# Mutations in a nanobody modelled against a Bosea DUF736 protein

The surface that the nanobody covers is formed by several strands and the loops around them, together with both ends of the target chain. It mixes exposed hydrophobic side chains with polar and charged groups. The target is a DUF736 domain-containing protein from an unclassified Bosea, and the sequence used may be one domain of it. All structures and outcomes described here are model predictions, with no experimental measurement behind them.

Target: MIDIGSFQQSGDGYVGTLTTLSTTAELTFEPFERQSDKAPDFRILHAGREVGGAWRRQSKAGVAFLSVAIQDPSFPCPVRAALFQPRTPKSKSWPLVWDRSGTRD

Starting nanobody: EVQLVESGGGLVQPGGSLRLSCTASGMTSNIYLMGWYRQAPGNQRELAATINSGGDPLYADSVKGRFTISRDKNTVYLQMNSLKPEDTAVYYCHLLRMGRGAYLEDYWGQGTQVTVSS

In silico complex, binder last:
């Protein structure tokens, strides 16, 4: 697993940076008024353009996270990642964590 | 599948110490969290401590300053100091793994009894 971003709460959403070997991009997670159960809780913006979505999830043990999907023409497939809560009250950083083995053709 | 094997429980007097360990085997790639939940009789299972892949711990308020969690690859340890009767519970090893598509999978050990009594 690899940290591919760091985000902070900003209003009702999140702002942060996606960082890969070839890419550094500022992303905004903007709250989204859901129209269906499948709609994301956030839309993800880069330079004002929608590039993905995020969904509030919990593990069976009750660990809260956001399930994240980001799509760009330069990606061989959509990036699937998890946005986890900060580990301490003093930290404001929400890590975006990617699973290398989770990538599909 | 993942298998979790706990050890280190037992009977101890108030103020005493115990050290729990838990080793994961099987499909152990992409472990995000390992940690300990505990369940006293008549209560729901509750978080005691977790540690993430970066080594960052998180503690329940009830154990802060007394318990220390650490991790060495697929083994997690819980050092429990200054034990109190209210720490009496079955302690369950918990593992949170990131599977394909960033799905999270929970795994549990069978539990180890910790009893703090005079």
């Amino acid at each position: 697993m690899i940290d591919i971003g760091s985000f902070q709460q900003s209003g009702d959403g999140y702002v942060g940076t996606l960082t890969t070997l070839s890419t550094t991009a500022e992303l905004t997670f903007e709250p989204f008024e859901r129209q269906s159960d499948k709609a994301p809780d956030f839309r993800i913006l880069h330079a004002g353009r929608e590039v993905g979505g995020a969904w509030r999830r919990q593990s069976k043990a009750g660990v809260a996270f956001l399930s994240v999907a980001i799509q760009d023409p330069s990606f061989p497939c959509p990036v699937r990642a998890a946005l986890f809560q900060p580990r301490t009250p003093k930290s404001k950083s929400w890590p975006l964590v990617w699973d290398r083995s989770g990538t599909r053709d | 599948e993942v298998q979790l094997v706990e050890s280190g429980g037992g009977l101890v007097q108030p103020g005493g110490s115990l050290r729990l360990s838990c080793t994961a085997s099987g499909m152990t790639s992409n472990i995000y969290l390992m940690g300990w939940y505990r369940q006293a009789p008549g209560n729901q299972r509750e978080l005691a401590a977790t540690i993430n892949s970066g080594g960052d711990p998180l503690y329940a308020d009830s154990v802060k300053g007394r318990f220390t969690i650490s991790r060495d690859k697929n083994t997690v340890y819980l050092q429990m100091n200054s034990l109190k009767p209210e720490d009496t519970a079955v302690y369950y090893c918990h593992l949170l793994r990131m599977g394909r598509g960033a799905y999270l999978e929970d795994y549990w050990g069978q539990g180890t009894q910790v009893t703090v009594s005079s």

Residues are numbered sequentially along each chain, without an antibody numbering scheme. All mutations are in the binder. Each variant is built on and compared with the running best, which at first is the starting nanobody.

## P57→V

Predicted affinity is lower with P57→V. Binder P57, in CDR2, only grazes target R87, and the valine variant yields no reliable pose. Proline restricts the backbone, so it may matter by positioning its neighbours, binder D56 and L58, which both lie against R87. The starting design is retained.

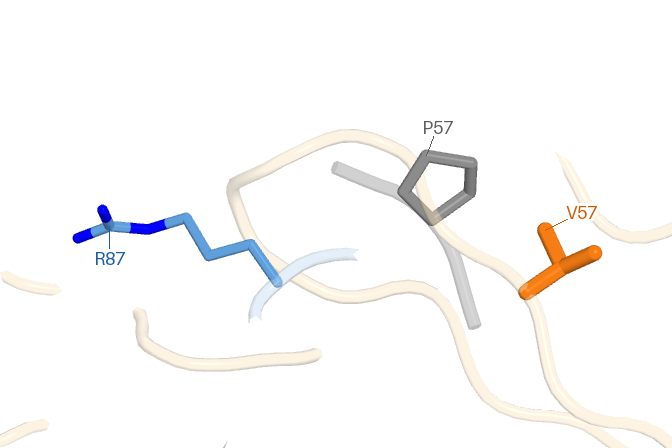
P57→V near target R87, with the old side chain in gray, the new one in orange and target residues in blue. Each close-up shows one of several predicted models, with close polar atoms joined by dashes; the discussion ignores those that don't recur across predictions.

## G99→M

G99→M is disfavored by the calculation. Binder G99, in CDR3, makes marginal contact with target D99. With a long, flexible methionine in its place, the binder cannot be placed with confidence, so there are no new contacts to explain the loss. The mutation is dropped.

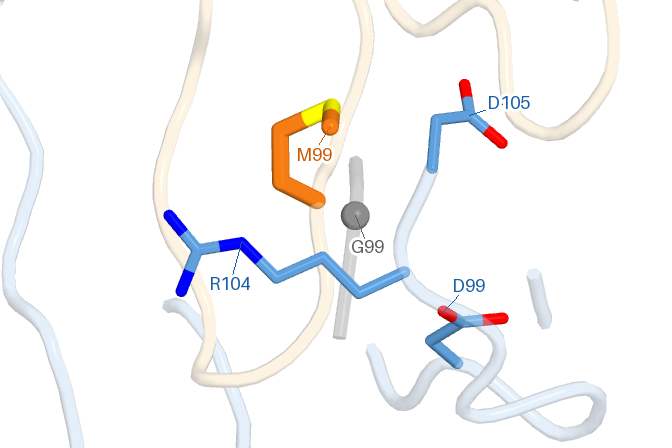
G99→M with target D99, R104 and D105.

## N30→F/I31→L

The CDR1 pair N30→F/I31→L strongly underperforms in silico. Binder N30 rests on target M1 and hydrogen-bonds to target D99 and S101, while binder I31 just brushes M1. No dependable pose emerges for the variant. A phenyl ring cannot make the amide's hydrogen bonds, which is a plausible cause, but the two mutations are not separated and neither is kept.

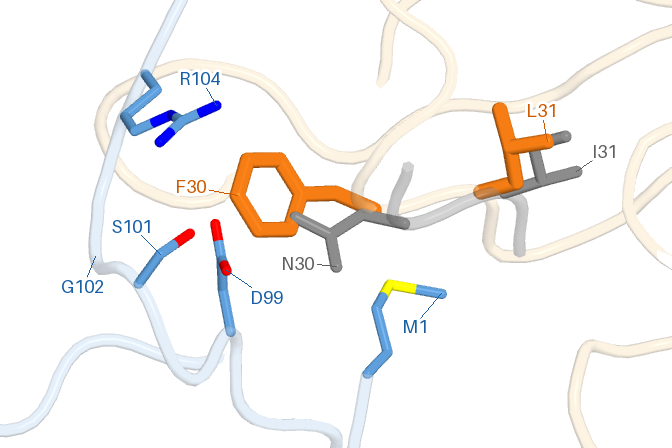
N30→F/I31→L with target M1, D99, S101, G102 and R104.

## P57→G

Predicted affinity falls sharply with P57→G. As with valine, the modelled pose is uncertain. The proline's light touch on target R87 seems too little to account for this. Both results fit a role in shaping CDR2, with glycine, the most flexible residue, faring worse. Proline stays.

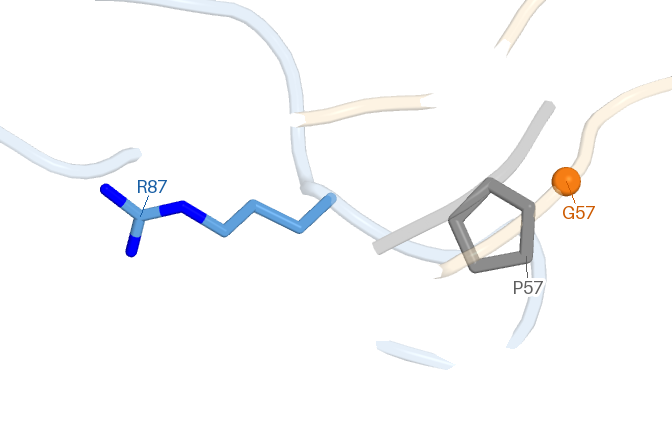
P57→G beside target R87.

## Y32→M/L104→M

The Y32→M/L104→M variant is expected to be a much stronger binder. Each methionine keeps the partners of the residue it replaces: binder M32, in CDR1, lies on target M1 and F84, and binder M104, in CDR3, on target F65 and F84. Flexible, unbranched side chains may fit this hydrophobic patch more closely.

Contacts also change nearby. Binder L33 reaches target F84, binder S53 hydrogen-bonds to target R87, and binder D56 settles against target T88, while the hydrogen bonds from binder T50 and the D56 backbone to R87 disappear. This comparison cannot divide the credit between the mutations. Both enter the running best.

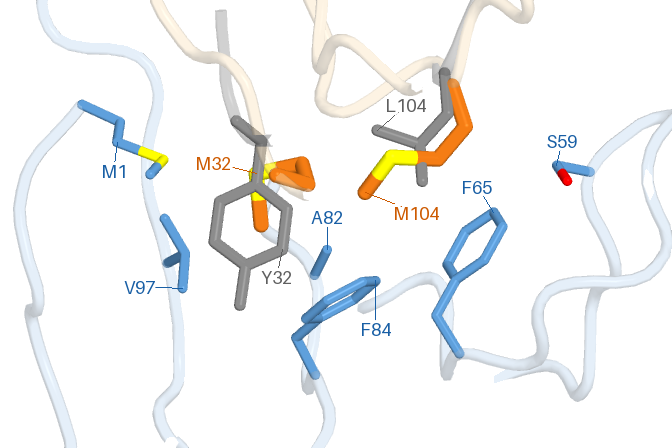
Y32→M/L104→M with target residues including M1, F65, A82, F84 and V97.

## I31→F

I31→F lowers predicted affinity. Like the isoleucine, the phenylalanine has only a glancing contact with target M1, so the larger ring adds no useful packing. The hydrogen bond between binder S53 and target R87 is also lost, perhaps through a small indirect adjustment. Isoleucine is retained.

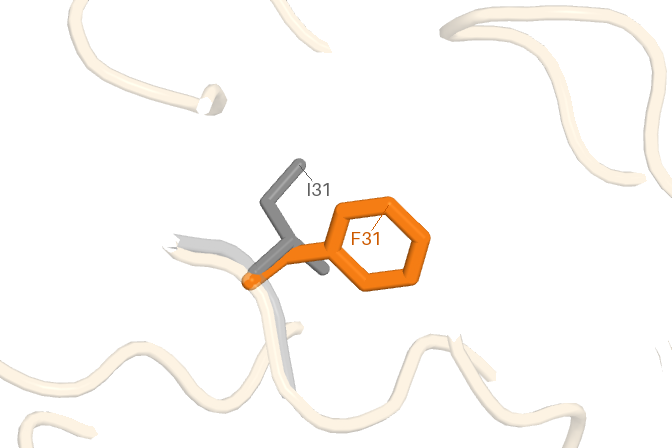
I31→F, with no target residue close enough to be drawn.

## N30→K

The calculation disfavors N30→K. In the running best, binder N30 lies against target M1 and hydrogen-bonds to both the M1 backbone and target D99. Lysine forms a salt bridge with D99 but gives up M1, although binder M98 now touches that residue. The charge pair apparently does not make up for a short amide linking two parts of the target, and N30 stays.

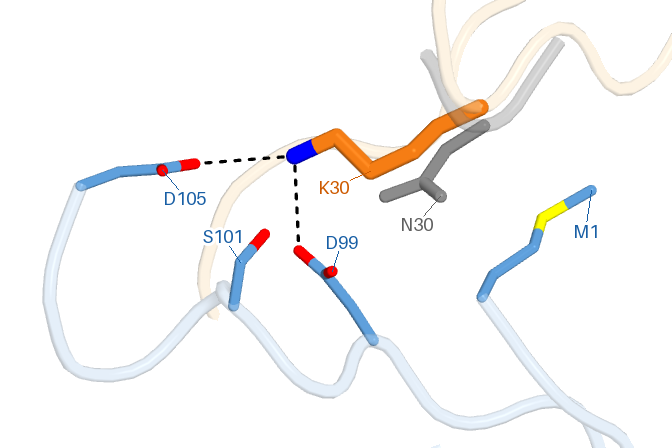
N30→K with target M1, D99, S101 and D105.

## D106→I

Predicted affinity is far lower with D106→I. Binder D106, in CDR3, sits against the target's S59–A61 turn, hydrogen-bonding to S59 and to the backbone of K60 and A61. A carboxylate suits such a cluster of hydrogen-bond donors, whereas an isoleucine side chain can accept no such bonds. The variant has no trustworthy pose, consistent with the loss of an anchor, and is discarded.

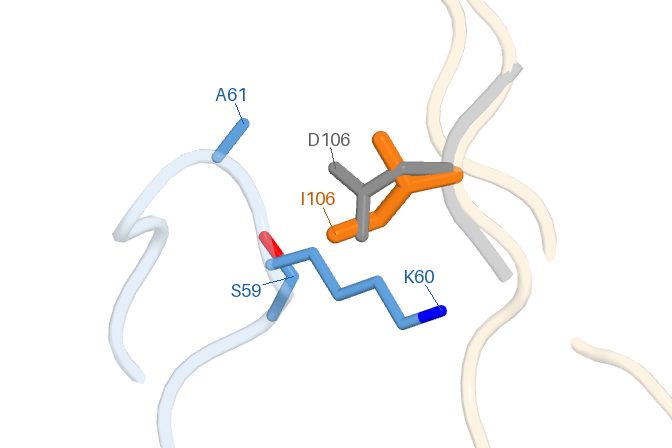
D106→I with target S59, K60 and A61, the variant laid onto the earlier design's pose.

## I31→R/D56→N

I31→R/D56→N underperforms by a wide margin in silico. Before the change, binder I31 skims target M1 and binder D56 lies along target R87, T88 and P89. The variant adopts a different pose, in which binder R31 forms a salt bridge with target D41 and leans on target W55, and binder N56 scarcely meets target F32. These contacts belong to another arrangement of the complex and do not show which mutation displaces the original one. Neither is carried forward.

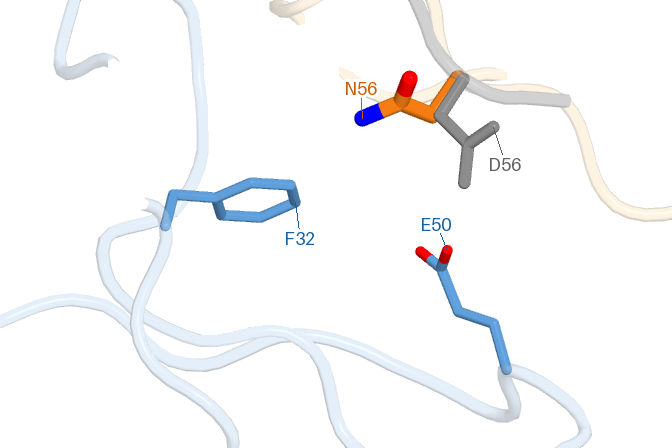
D56→N with target F32 and E50, the old binder laid onto the new pose.

## L33→S/A102→Y

The L33→S/A102→Y variant is expected to be a much weaker binder. Binder L33 covers target V63 and F84, and binder A102 fits against target A81 and A82. The variant's pose is unresolved. Serine removes hydrophobic surface and tyrosine may crowd a site that suits a methyl group, so either could be responsible. The running best is unchanged.

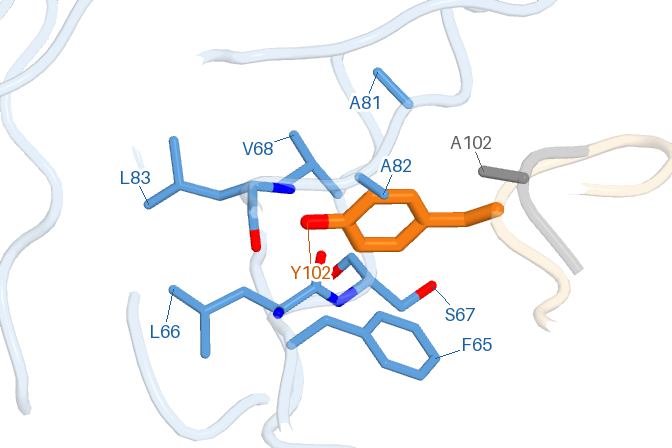
A102→Y with target residues including F65, A81 and A82, the variant laid onto the earlier design's pose.

## M104→L

Predicted affinity falls with the reversion M104→L. Leucine still touches target F65 and F84, but CDR2 loses contacts: binder N52 and S53 release target R87, and binder D56 leaves target P89. This variant isolates position 104 and shows that methionine contributes to the earlier predicted gain. Its fit against the aromatic rings may affect how the whole binder is seated. M104 is kept.

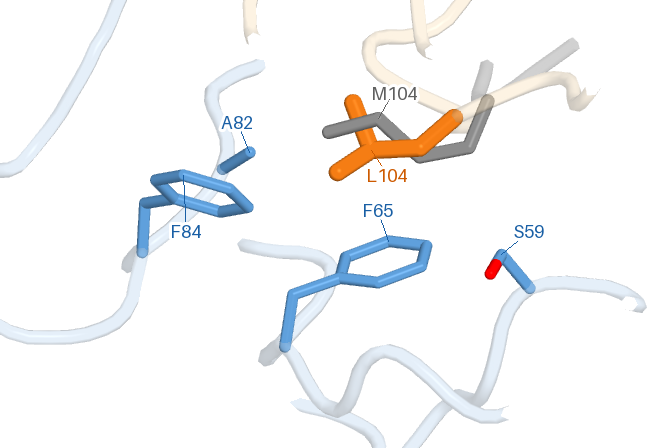
M104→L with target S59, F65, A82 and F84.

## R97→Y

R97→Y is disfavored in the calculation. Binder R97 is at the fringe of the interface, barely reaching target D105, and tyrosine makes no lasting target contact. Binder Y37 gains a hydrogen bond to the backbone of target A61 and binder M98 meets target M1, so the contacts alone explain little. Losing a positive charge near the acidic D105 may matter. Arginine remains.

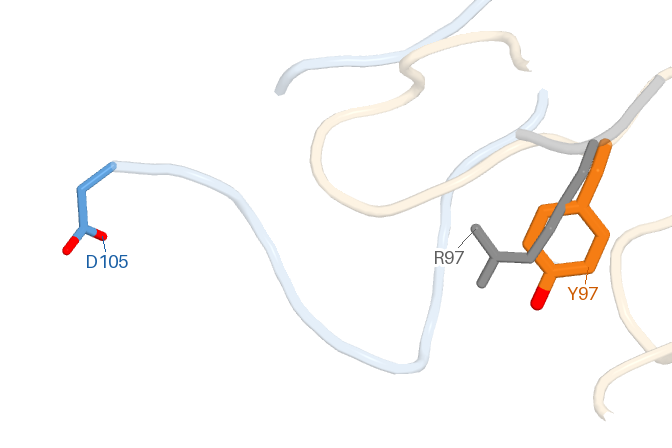
R97→Y near target D105.

## T28→I/M32→Y

Predicted affinity drops steeply with T28→I/M32→Y. Neither threonine nor isoleucine at binder position 28 holds a contact with the target. The restored tyrosine lies on target M1 and F84, as methionine does, and binder M98 gains contact with M1. However, binder L33 loses target F84, binder S53 its hydrogen bond to target R87, and binder D56 its contact with target P89.

The first two losses undo gains that accompany Y32→M/L104→M, which points toward position 32, although an effect of T28→I cannot be excluded. Both mutations are dropped.

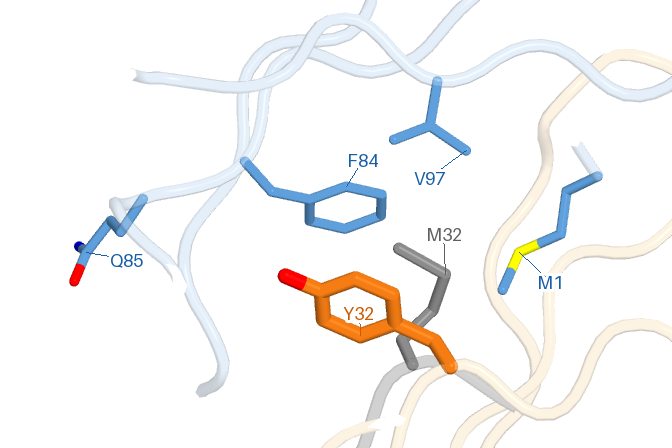
M32→Y with target M1, F84, Q85 and V97.

## R100→M

With R100→M, the nanobody is expected to be a weaker binder. Binder R100, in CDR3, lies against target G102 and hydrogen-bonds to its backbone. The methionine instead touches target D105 and uses its own backbone to bond to target D99. It preserves much of arginine's length but lacks the side-chain donors, which may be why the exchange is unfavorable. R100 stays.

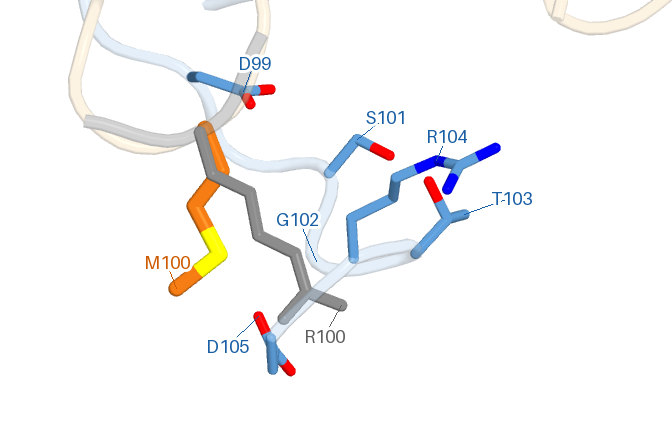
R100→M with target D99 and the stretch from S101 to D105.

## R100→D

R100→D makes predicted affinity much lower. The interaction with target G102 is lost, the aspartate finds no steady partner, and the pose shifts. Like methionine, it cannot donate a side-chain hydrogen bond. It is also short and brings negative charge toward a segment bearing target D99 and D105, which could explain the larger penalty. It is not adopted.

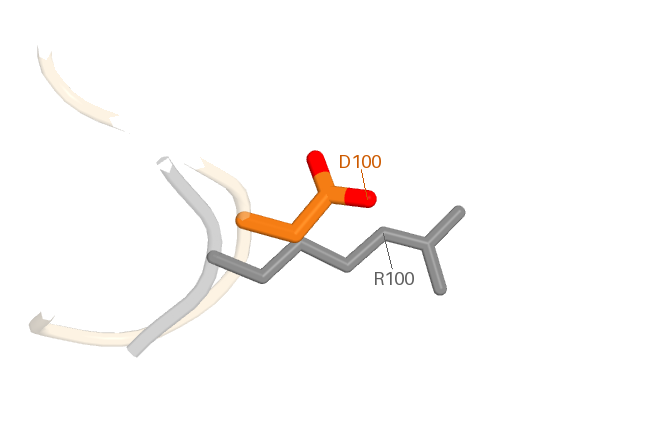
R100→D, with the old binder laid onto the new pose and no target residue close enough to be drawn.

## N30→Q

N30→Q underperforms in silico. Glutamine still rests on target M1 and hydrogen-bonds to target D99, and it adds a bond to target S101, but the bond to the M1 backbone is gone. Lysine lacks that bond too, suggesting that asparagine's shorter reach suits the site better than either longer side chain. Asparagine is retained.

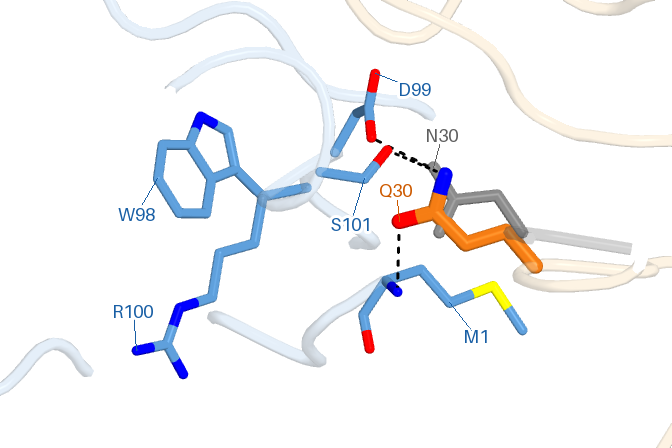
N30→Q with target M1, W98, D99, R100 and S101.

## E105→K

Predicted affinity rises with E105→K. Neither the glutamate nor the lysine at this CDR3 position has a persistent target contact in this comparison. The visible gain is in the framework, where binder Y37 meets target A61 and hydrogen-bonds to its backbone. That bond also appears with R97→Y, so it is unlikely to be the whole explanation. The charge reversal may suit the target's acidic C-terminal residue. K105 joins the running best.

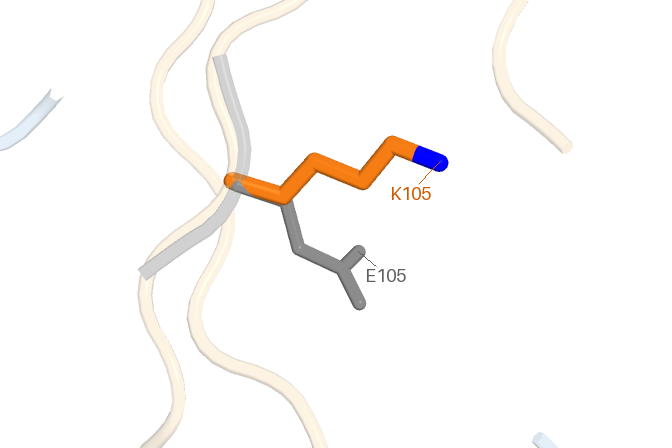
E105→K, with no target residue close enough to be drawn.

## G99→L

G99→L is favored by the calculation. Where glycine barely reaches target D99, leucine lies against target T103 and D105. Binder N30 gains a hydrogen bond to T103, and binder R100 packs against target G102 and forms a backbone-to-backbone hydrogen bond with T103. Leucine may help seat the target's C-terminal tail against the binder.

Bulk alone is not a sufficient explanation, since methionine here is disfavored in the starting design. The difference could lie in side-chain shape or in the mutations acquired in between. L99 is carried forward.

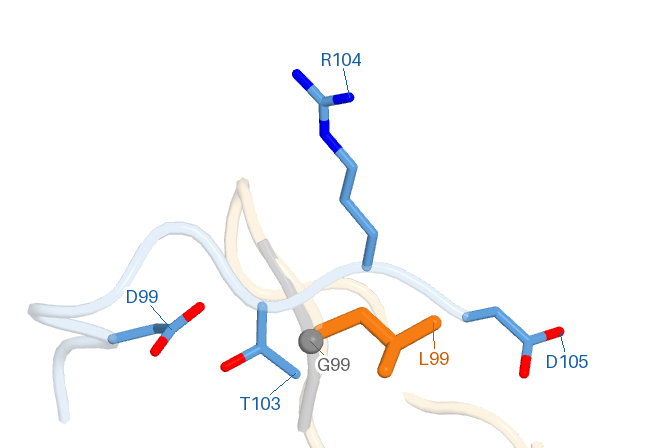
G99→L with target D99, T103, R104 and D105.

## The final design

The best design overall carries Y32→M/G99→L/L104→M/E105→K. Its predicted affinity is much higher than that of the starting nanobody, and its interface is modelled with confidence.

Final nanobody: EVQLVESGGGLVQPGGSLRLSCTASGMTSNIMLMGWYRQAPGNQRELAATINSGGDPLYADSVKGRFTISRDKNTVYLQMNSLKPEDTAVYYCHLLRMLRGAYMKDYWGQGTQVTVSS

In this model, binder K105 does form a salt bridge with target D105, which also hydrogen-bonds to binder Y107. Binder R100 runs along target G102, T103 and R104, despite the nearby like charge of R104.

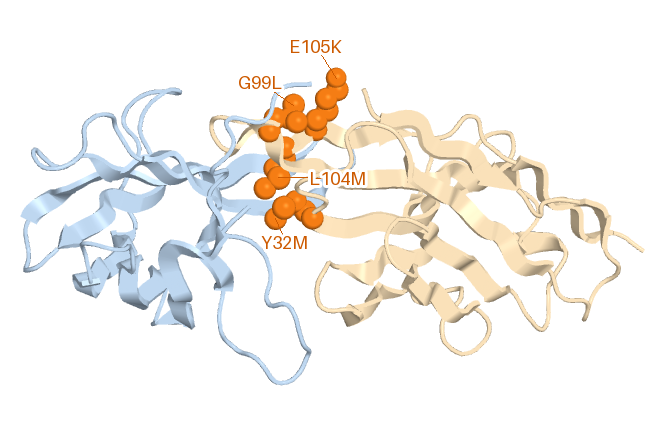
The final complex, with the target in pale blue, the binder in pale orange and the side chains that differ from the start as orange spheres.

## What the predictions favor at this surface

On the hydrophobic patch of target M1, V63, F65 and F84, the predictions favor aliphatic side chains: binder M32, L33, L96 and M104, with M98 extending toward target V97 and W98. Methionine at 104 is supported by a single mutation, whereas methionine at 32 is supported only by paired changes.

The polar anchors favor short side chains that hydrogen-bond to the target backbone. These are asparagine at binder position 30, linking target M1 and D99, and aspartate at 106, facing the target's S59–A61 turn. CDR2 holds the target's Q85–P89 loop through binder N52, S53 and D56, and does best with proline at 57. Along the target's C-terminal tail, the calculations prefer leucine at binder position 99, arginine at 97 and 100, and lysine over glutamate at 105.

The predictions argue against longer side chains at binder position 30, a hydrophobic replacement at 106, loss of the proline at 57, negative charge at 100, and aromatic rings at 31 or 97. Shrinking L33 while enlarging A102 is also disfavored, as is I31→R/D56→N, although the individual effects within these pairs are unknown.